# A minibinder against a HypC-family hydrogenase chaperone

The target is a small chaperone of the HypC/HybG/HupF family, whose members help assemble the metal centre of nickel-iron hydrogenases. The sequence here may be one domain of the protein.

The site joins two surfaces: the target's N-terminal strand, C2 to P6 with M1 beside it, and a helical stretch from E55 to D71. The strand side is mostly apolar. The helix mixes apolar residues (V63, L64, M67) with charged ones (K56, K62, E66, D71). The 94-residue binder covers the site with two helices and a sheet. Its third strand pairs with the target's N-terminal strand through backbone hydrogen bonds from F62 to A4 and from T64 to C2.

All structures and binding outcomes described here are computed, and none has been measured at the bench.

Target sequence: MCLAVPGKVIKINDDKAVVDFDGIKKEVSVMLVEPKIDDYVLVHAGFAIEILDKEKAKQGIKVLREMTEVDNEK

Starting binder, the first baseline: DNYDAHERFLDLVRRKIDKRFEDDDNYKYRITLYRDDDLGIIYFTLRITDEDDDGNETLILFVTYYFDDTPEGVTADTVRQDFKRVLKESILNQ

Backbone model:
Amino acid sequence: MCLAVPGKVIKINDDKAVVDFDGIKKEVSVMLVEPKIDDYVLVHAGFAIEILDKEKAKQGIKVLREMTEVDNEK
Amino acid sequence: DNYDAHERFLDLVRRKIDKRFEDDDNYKYRITLYRDDDLGIIYFTLRITDEDDDGNETLILFVTYYFDDTPEGVTADTVRQDFKRVLKESILNQ
Repeated sequence: MCLAVPGKVIKINDDKAVVDFDGIKKEVSVMLVEPKIDDYVLVHAGFAIEILDKEKAKQGIKVLREMTEVDNEK
Repeated sequence: DNYDAHERFLDLVRRKIDKRFEDDDNYKYRITLYRDDDLGIIYFTLRITDEDDDGNETLILFVTYYFDDTPEGVTADTVRQDFKRVLKESILNQ
């Protein structure tokens, strides 16, 4: 699977950050950008590649959640 | 028939995306669905972008999902469950 997915920065230590992908937490490199805690980043190949507008990032996160949720329609 | 199951799943995805962005014309998305008979796979892409008033495009989300076209009895719910599993694994392994 090829991914560029948004997530929220919840912890930063040097050139690494823990990013929360709607409950899935993963450490990624922040060597390409300088985010702050609570910023949203687009993550590709284990790197934060861009700091996203908060509301735009939240919309992307919600789309992924909704794609994986059970739907009453068949 | 596995292609039809993927198409049905993506139809549900399209309806959800359309509803989510119904009041926001700046978001654009593209979904493609493909069958590659030579590789024996079905795959789709979803790309969501936001375009500002100056025409600058920001990538919000991009996913490509691959499915082995060997199993039988695949439904839209099977596709959703497999996509969910593969998405989590890919996030954790990137």

## 1. E to K at position 22, G to D at position 73

This mutant carries two loop mutations, E to K at position 22 and G to D at position 73. Predicted binding is about the same, so the baseline stays. Neither binder residue touches the target steadily before or after the change. The small gains are elsewhere: the binder's L12 reaches the target's D71, and its F44 reaches M67. Swapping charge this far from the contact surface probably matters little.

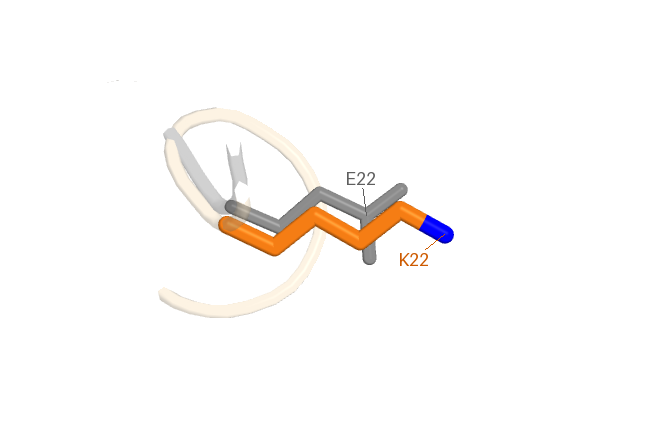
Close-up of E to K at position 22 (old side chain gray, new one orange), with no target residue near enough to draw. Dashes in these pictures mark polar contacts in a single prediction; the discussion ignores those that don't recur across predictions.

## 2. F to I at position 21, Y to M at position 65, F to K at position 83

Here F becomes I at position 21 in helix 1, Y becomes M at position 65 in strand 3, and F becomes K at position 83 in helix 2. The mutant is predicted to bind far more weakly, and the baseline stays. F83 sits against the target's M1, M67 and T68, whereas K83 only grazes T68. I21 keeps Q59 but loses V63, and M65 no longer holds M1. A likely factor is the loss of apolar and aromatic surface, though the three effects can't be separated.

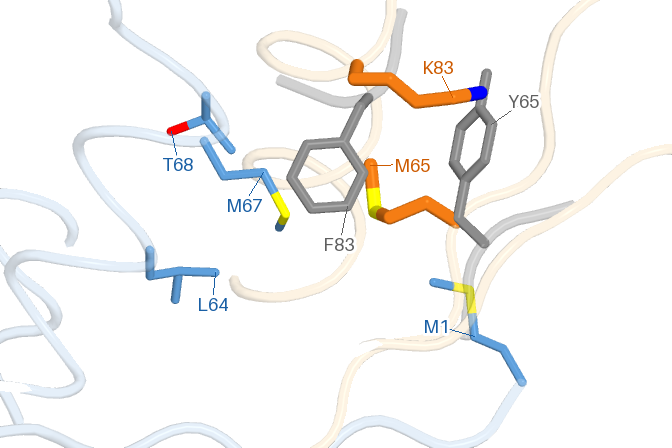
Close-up of F to K at position 83 and Y to M at position 65, with the target's M1, L64, M67 and T68.

## 3. R to K at positions 20 and 80, I to M at position 91

Two arginines become lysine, at position 20 in helix 1 and position 80 in helix 2, and I becomes M at position 91 in helix 2. Together these are predicted to be very harmful, and the baseline stays. K20 keeps the salt bridge to the target's E66 but loses the hydrogen bond to Q59. R80 hydrogen-bonds to the backbone of T68 and lies along T68, E69 and V70; K80 makes only slight contact with D71. M91 keeps F21 and I24 and adds L64. Lysine can't offer arginine's several hydrogen-bonding groups, which may explain part of the loss.

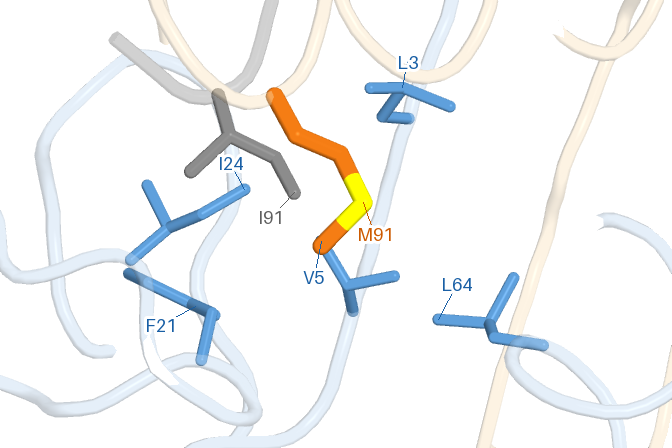
Close-up of I to M at position 91, with the target's L3, V5, F21, I24 and L64.

## 4. F to Y at position 9, L to K at position 12

Both mutations fall in helix 1: F to Y at position 9 and L to K at position 12. Predicted binding is stronger, and this mutant becomes the baseline. F9 rests on the target's M67; Y9 instead hydrogen-bonds to that residue's backbone. L12 is only marginally in contact with D71, while K12 lies against it and forms a salt bridge. Lysine's positive charge suits acidic D71 better than leucine does, a plausible reason for the gain, but the two mutations arrive together and neither can claim it.

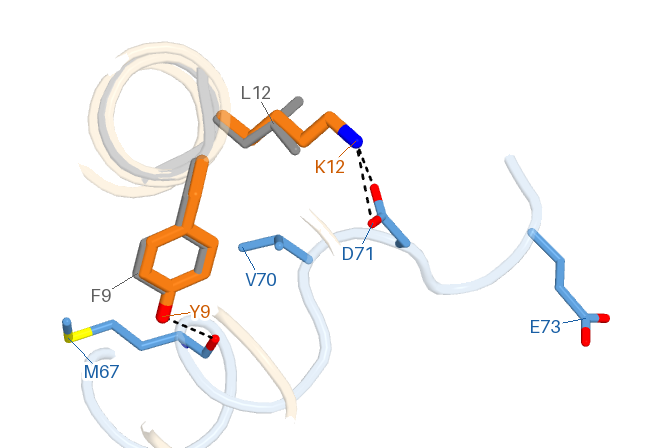
Close-up of L to K at position 12 and F to Y at position 9, with the target's M67, V70, D71 and E73.

## 5. I to V at position 60, R to N at position 80

I becomes V at position 60 in strand 3, and R becomes N at position 80 in helix 2. The mutant is predicted to bind more weakly, so the baseline stays. V60 still sits on the target's K56. N80 keeps only V70, giving up T68, E69 and the hydrogen bond to the T68 backbone. Asparagine is shorter and uncharged, so the lost reach at position 80 is a reasonable suspect, though not an isolated one.

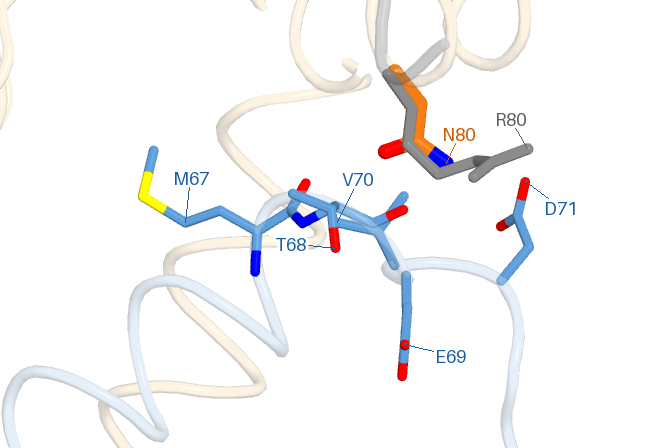
Close-up of R to N at position 80, with the target's M67, T68, E69, V70 and D71.

## 6. D to Y at position 50, F to G at position 62, V to K at position 86

This mutant combines D to Y at position 50 in strand 2, F to G at position 62 in strand 3, and V to K at position 86 in helix 2. It is predicted to bind more tightly and becomes the baseline. Y50 stays on the target's K56 without D50's salt bridge. G62 gives up C2 but keeps the backbone hydrogen bond with A4. K86 has little left of V86's contact with M1. Meanwhile the binder's F83 and L87 both gain L64. That extra apolar contact may help, but the contacts don't clearly account for the improvement, and no single mutation can be credited.

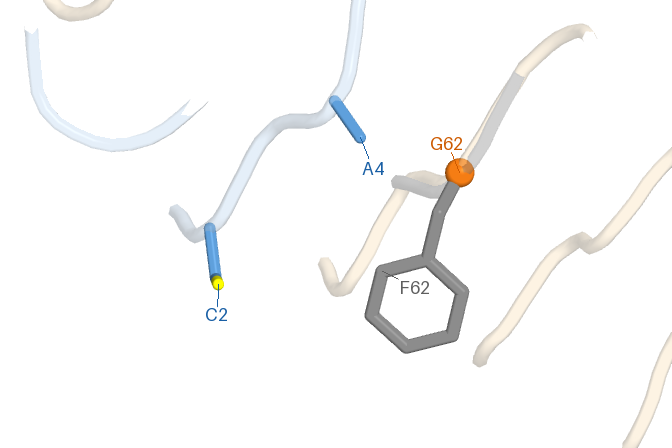
Close-up of F to G at position 62, with the target's C2 and A4.

## 7. L to R at position 61, A to R at position 76

Arginine replaces L at position 61 in strand 3 and A at position 76 in helix 2. Predicted binding is far weaker: the model no longer places this mutant reliably on the target, and the baseline stays. In the baseline, L61 is buried against the target's V5, V63 and L64, while A76 has no steady contact. A large, charged side chain is a poor match for that apolar pocket, so position 61 is the likelier cause.

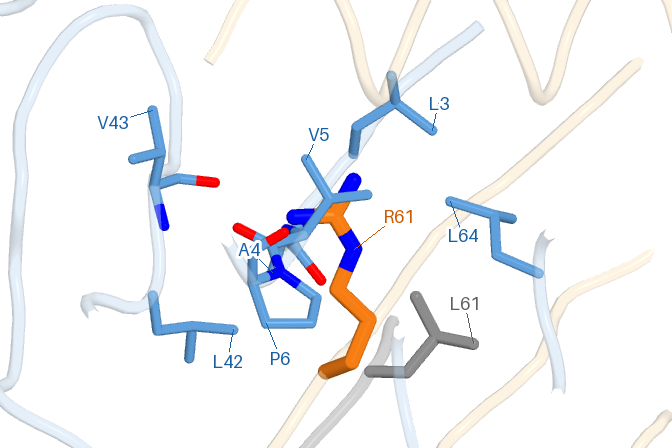
Close-up of L to R at position 61, laid onto the earlier design's pose, with the target's L3, A4, V5, P6, L42, V43 and L64.

## 8. K to L at position 12, R to I at position 20

Two helix 1 residues turn apolar: K to L at position 12 and R to I at position 20. The pair is predicted to be harmless, and the baseline stays. L12 loses K12's contact with the target's V70. I20 gives up R20's hydrogen bond to Q59 and salt bridge to E66, but packs against K62, V63 and E66. The binder's K16 now forms its own salt bridge with E66, which perhaps compensates for the lost charge pairing.

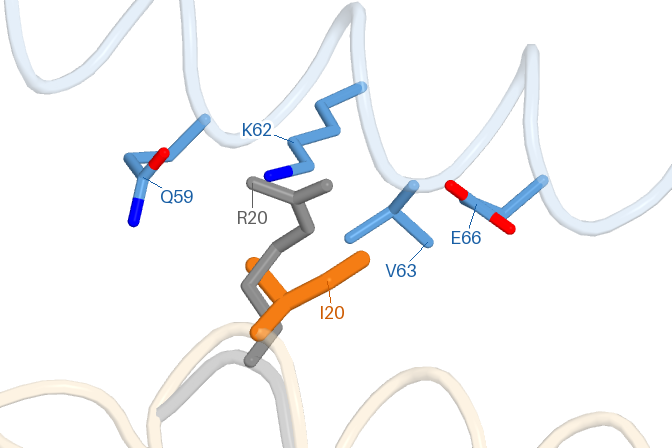
Close-up of R to I at position 20, with the target's Q59, K62, V63 and E66.

## 9. I to R at position 60, Q to M at position 94

I becomes R at position 60 in strand 3, and Q becomes M at position 94 in the C-terminal loop. Predicted binding is weaker, and the baseline stays. R60 still lies on the target's K56, now placing positive charge beside positive charge, a plausible drawback. M94 trades Q94's hydrogen bond to the A45 backbone for contact with F21 and V43. Either change could contribute.

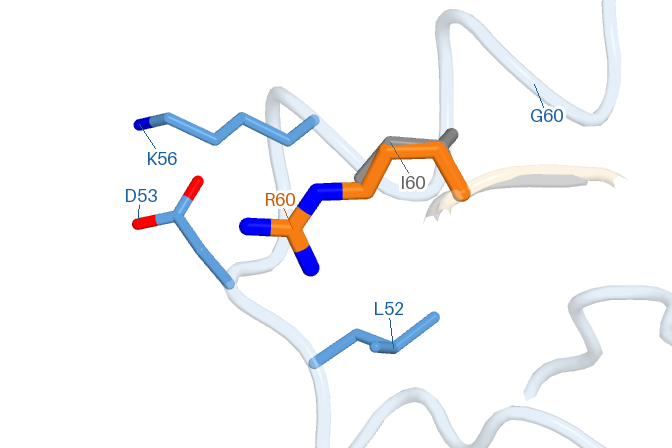
Close-up of I to R at position 60, with the target's L52, D53, K56 and G60.

## 10. V to M at position 63, L to W at position 92

V becomes M at position 63 in strand 3, and L becomes W at position 92 in helix 2. The mutant is predicted to bind more weakly, leaving the baseline in place. M63 leaves the target's L3 for M67. W92 keeps both the contact with I24 and the backbone hydrogen bond to K26. Nearby, K88 loses I24 and S90 loses M1. The larger side chains may disturb a close fit, but the contacts don't settle it.

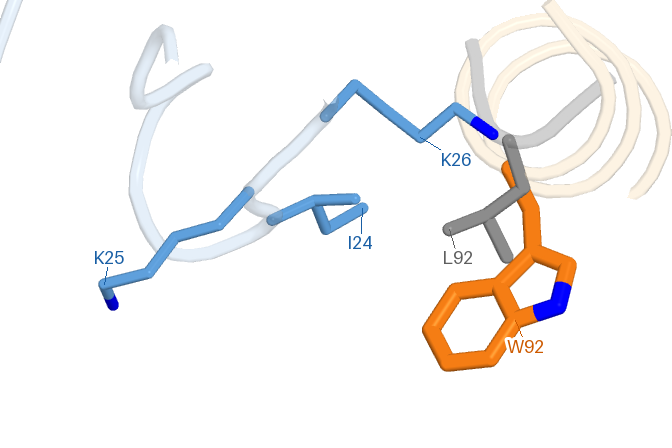
Close-up of L to W at position 92, with the target's I24, K25 and K26.

## 11. Y to E at position 27, I to F at position 60, Q to D at position 94

The mutations are Y to E at position 27 in strand 1, I to F at position 60 in strand 3, and Q to D at position 94 in the loop. Together they are predicted to be harmful, and the baseline stays. E27 gains a salt bridge with the target's K56, and F60 spreads over L52, K56, Q59 and G60. Against that, D94 loses the hydrogen bond to the A45 backbone, and F83 loses L64. The contacts alone don't explain why the new ones fail to pay off.

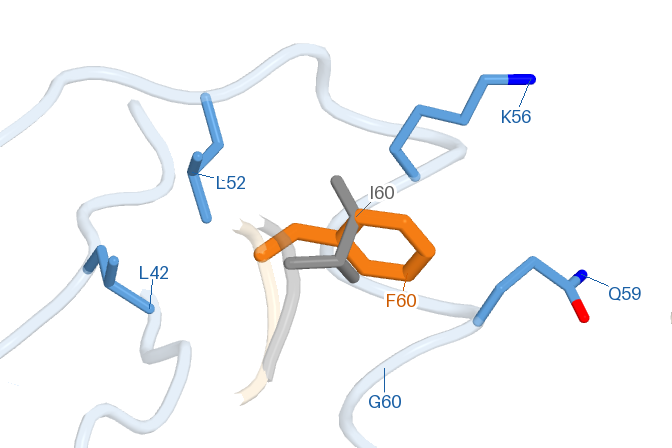
Close-up of I to F at position 60, with the target's L42, L52, K56, Q59 and G60.

## 12. A to M at position 76, R to K at position 80, Q to A at position 94

Helix 2 takes A to M at position 76 and R to K at position 80, and the loop takes Q to A at position 94. Predicted binding is weaker, so the baseline stays. M76 picks up the target's N72. K80 keeps T68 and V70 but loses E69, and its hydrogen bond moves to the V70 backbone. A94 can't replace Q94's side-chain hydrogen bond to the A45 backbone, one possible reason for the loss.

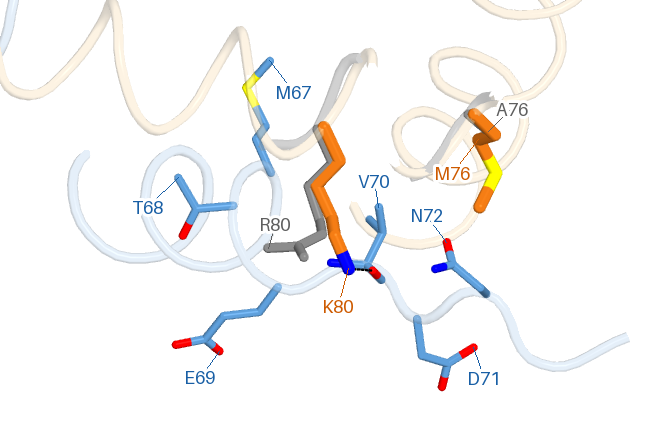
Close-up of R to K at position 80 and A to M at position 76, with the target's M67, T68, E69, V70, D71 and N72.

## 13. L to Y at position 59, L to F at position 61, K to P at position 88

Strand 3 takes L to Y at position 59 and L to F at position 61, while helix 2 takes K to P at position 88. The mutant is predicted to bind far more weakly, and the baseline stays. On paper the contacts hold up: Y59 keeps the target's L42 and adds A4, F61 keeps its apolar partners and adds M67, and P88 still meets I24. Proline tends to disrupt helices, so it is a suspect, but the added bulk in strand 3 can't be excluded.

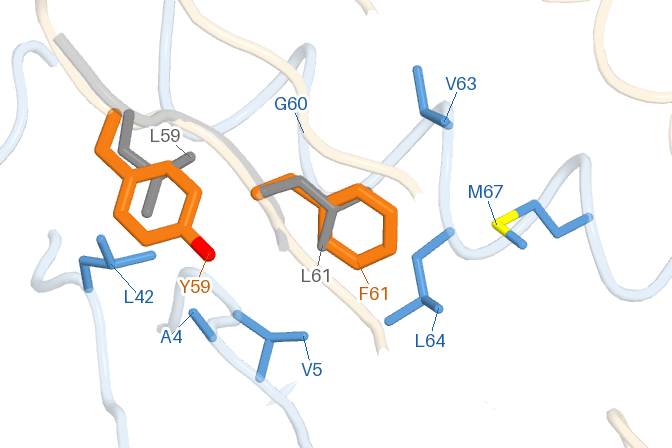
Close-up of L to F at position 61 and L to Y at position 59, with the target's A4, V5, L42, G60, V63, L64 and M67.

## 14. F to E at position 44, L to I at position 59

F becomes E at position 44 in strand 2, and L becomes I at position 59 in strand 3. This pairing is predicted to be harmful, and the baseline stays. E44 loses F44's contact with the target's M67, while I59 keeps L42. A charged side chain suits apolar M67 poorly, which makes position 44 the likelier source.

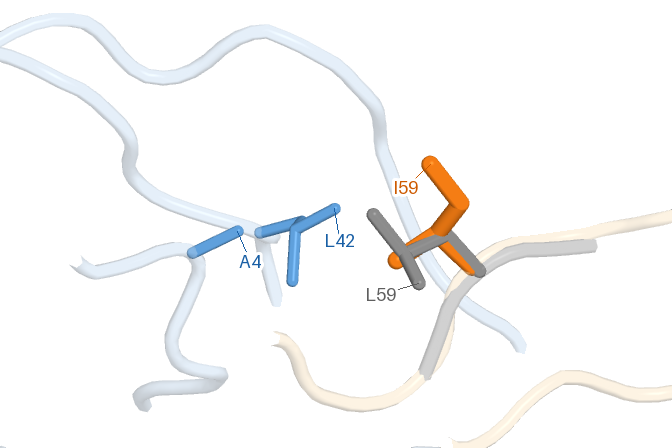
Close-up of L to I at position 59, with the target's A4 and L42.

## 15. K to R at position 12, G to F at position 62

K becomes R at position 12 in helix 1, and G returns to F at position 62 in strand 3. Predicted binding is essentially unchanged, and the baseline stays. R12 shifts from the target's V70 to D71, keeping a positive charge in the area. F62 regains C2, and the backbone hydrogen bond with A4 persists. Small losses at Y9, L61 and Y65 may offset these gains.

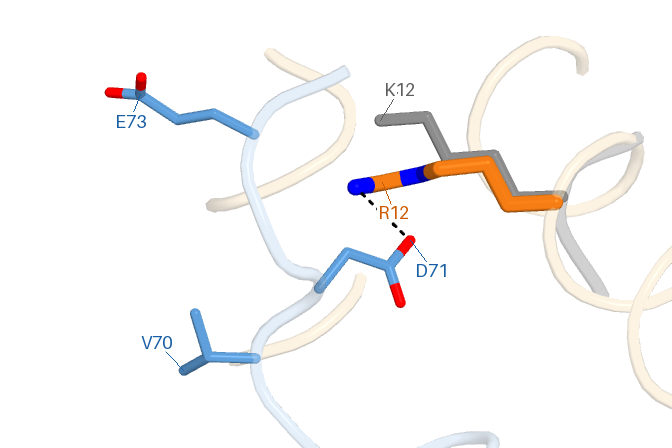
Close-up of K to R at position 12, with the target's V70, D71 and E73.

## 16. G to L at position 62, Y to M at position 65

Both mutations are in strand 3: G to L at position 62 and Y to M at position 65. They are predicted to be harmless together, and the baseline stays. L62 keeps the backbone hydrogen bond with the target's A4, as a backbone link can when the side chain changes. M65 loses Y65's contact with M1, while K16 gains a hydrogen bond to the E66 backbone.

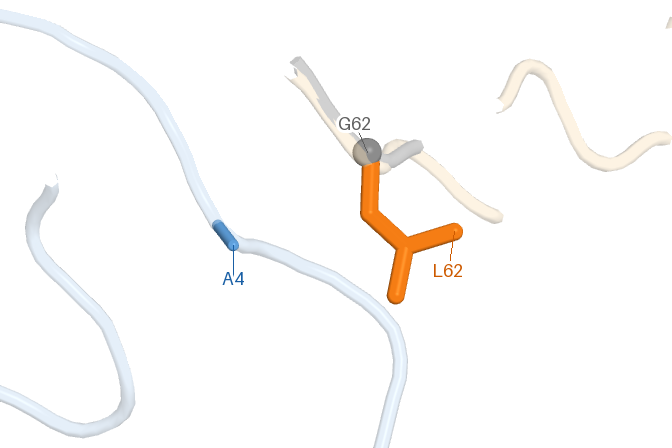
Close-up of G to L at position 62, with the target's A4.

## 17. Y to L at position 65, L to M at position 87, Q to V at position 94

Y becomes L at position 65 in strand 3, L becomes M at position 87 in helix 2, and Q becomes V at position 94 in the loop. The mutant is predicted to bind far more weakly, and the baseline stays. L65 loses the target's M1. M87 exchanges M1, L3 and L64 for T68, and V94 exchanges its hydrogen bond for F21 and V43. The binder's F83 also loses M1, L64 and T68. This broad loss of apolar contact probably matters, whichever mutation drives it.

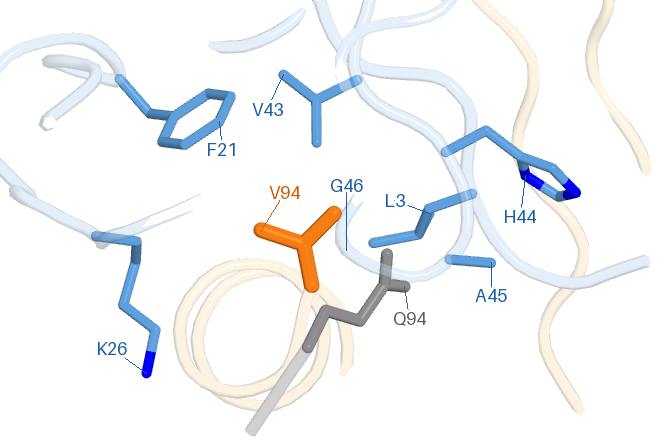
Close-up of Q to V at position 94, with the target's L3, F21, K26, V43, H44, A45 and G46.

## The final design

The best design is the baseline set by the sixth mutant. It differs from the start by Y9, K12, Y50, G62 and K86, and is predicted to bind more strongly.

Final binder: DNYDAHERYLDKVRRKIDKRFEDDDNYKYRITLYRDDDLGIIYFTLRITYEDDDGNETLILGVTYYFDDTPEGVTADTVRQDFKRKLKESILNQ

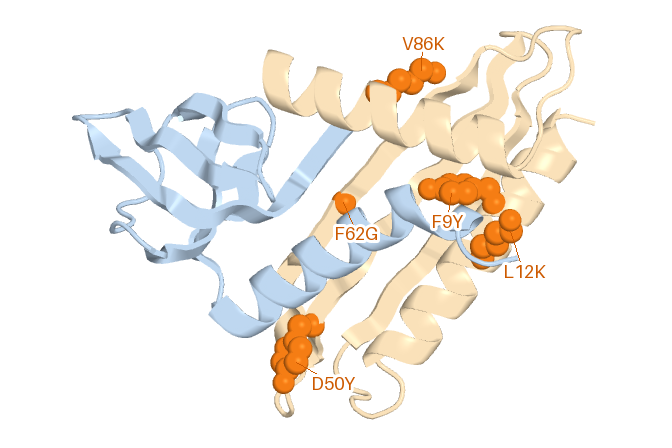
The whole final complex, target pale blue and binder pale orange, with side chains that differ from the start as orange spheres.

## What this target wants from a binder

The predictions favor an apolar core facing the target's M1, L3, V5, V63, L64 and M67. The binder's L61, F83 and L87 carry much of it. Arginine at position 61 and lysine at position 83 both appear in much weaker mutants, and even the apolar swaps L61F and L87M do, always alongside other mutations. F44 is best left aromatic, since glutamate there accompanies a loss.

Around that core, polar groups need to match their partners. R80 looks valuable along T68, E69 and V70: every mutant replacing it, with lysine or asparagine, is predicted to be weaker, though never on its own. Q94 follows the same pattern, with methionine, aspartate, alanine and valine all in weaker mutants. I60, beside K56, also appears best kept, as valine, arginine and phenylalanine each come with a loss.

Other positions are more forgiving. Position 12 accepts lysine, arginine or leucine, and position 62 accepts glycine, phenylalanine or leucine while its backbone pairs with A4. Position 20 tolerates isoleucine when K16 can meet E66, and methionine at position 65 can be harmless.

What to avoid, then, is charge in the apolar core, proline within helix 2, and trading a matched hydrogen bond for simple bulk. The proline warning rests on one combined mutant and is the least certain.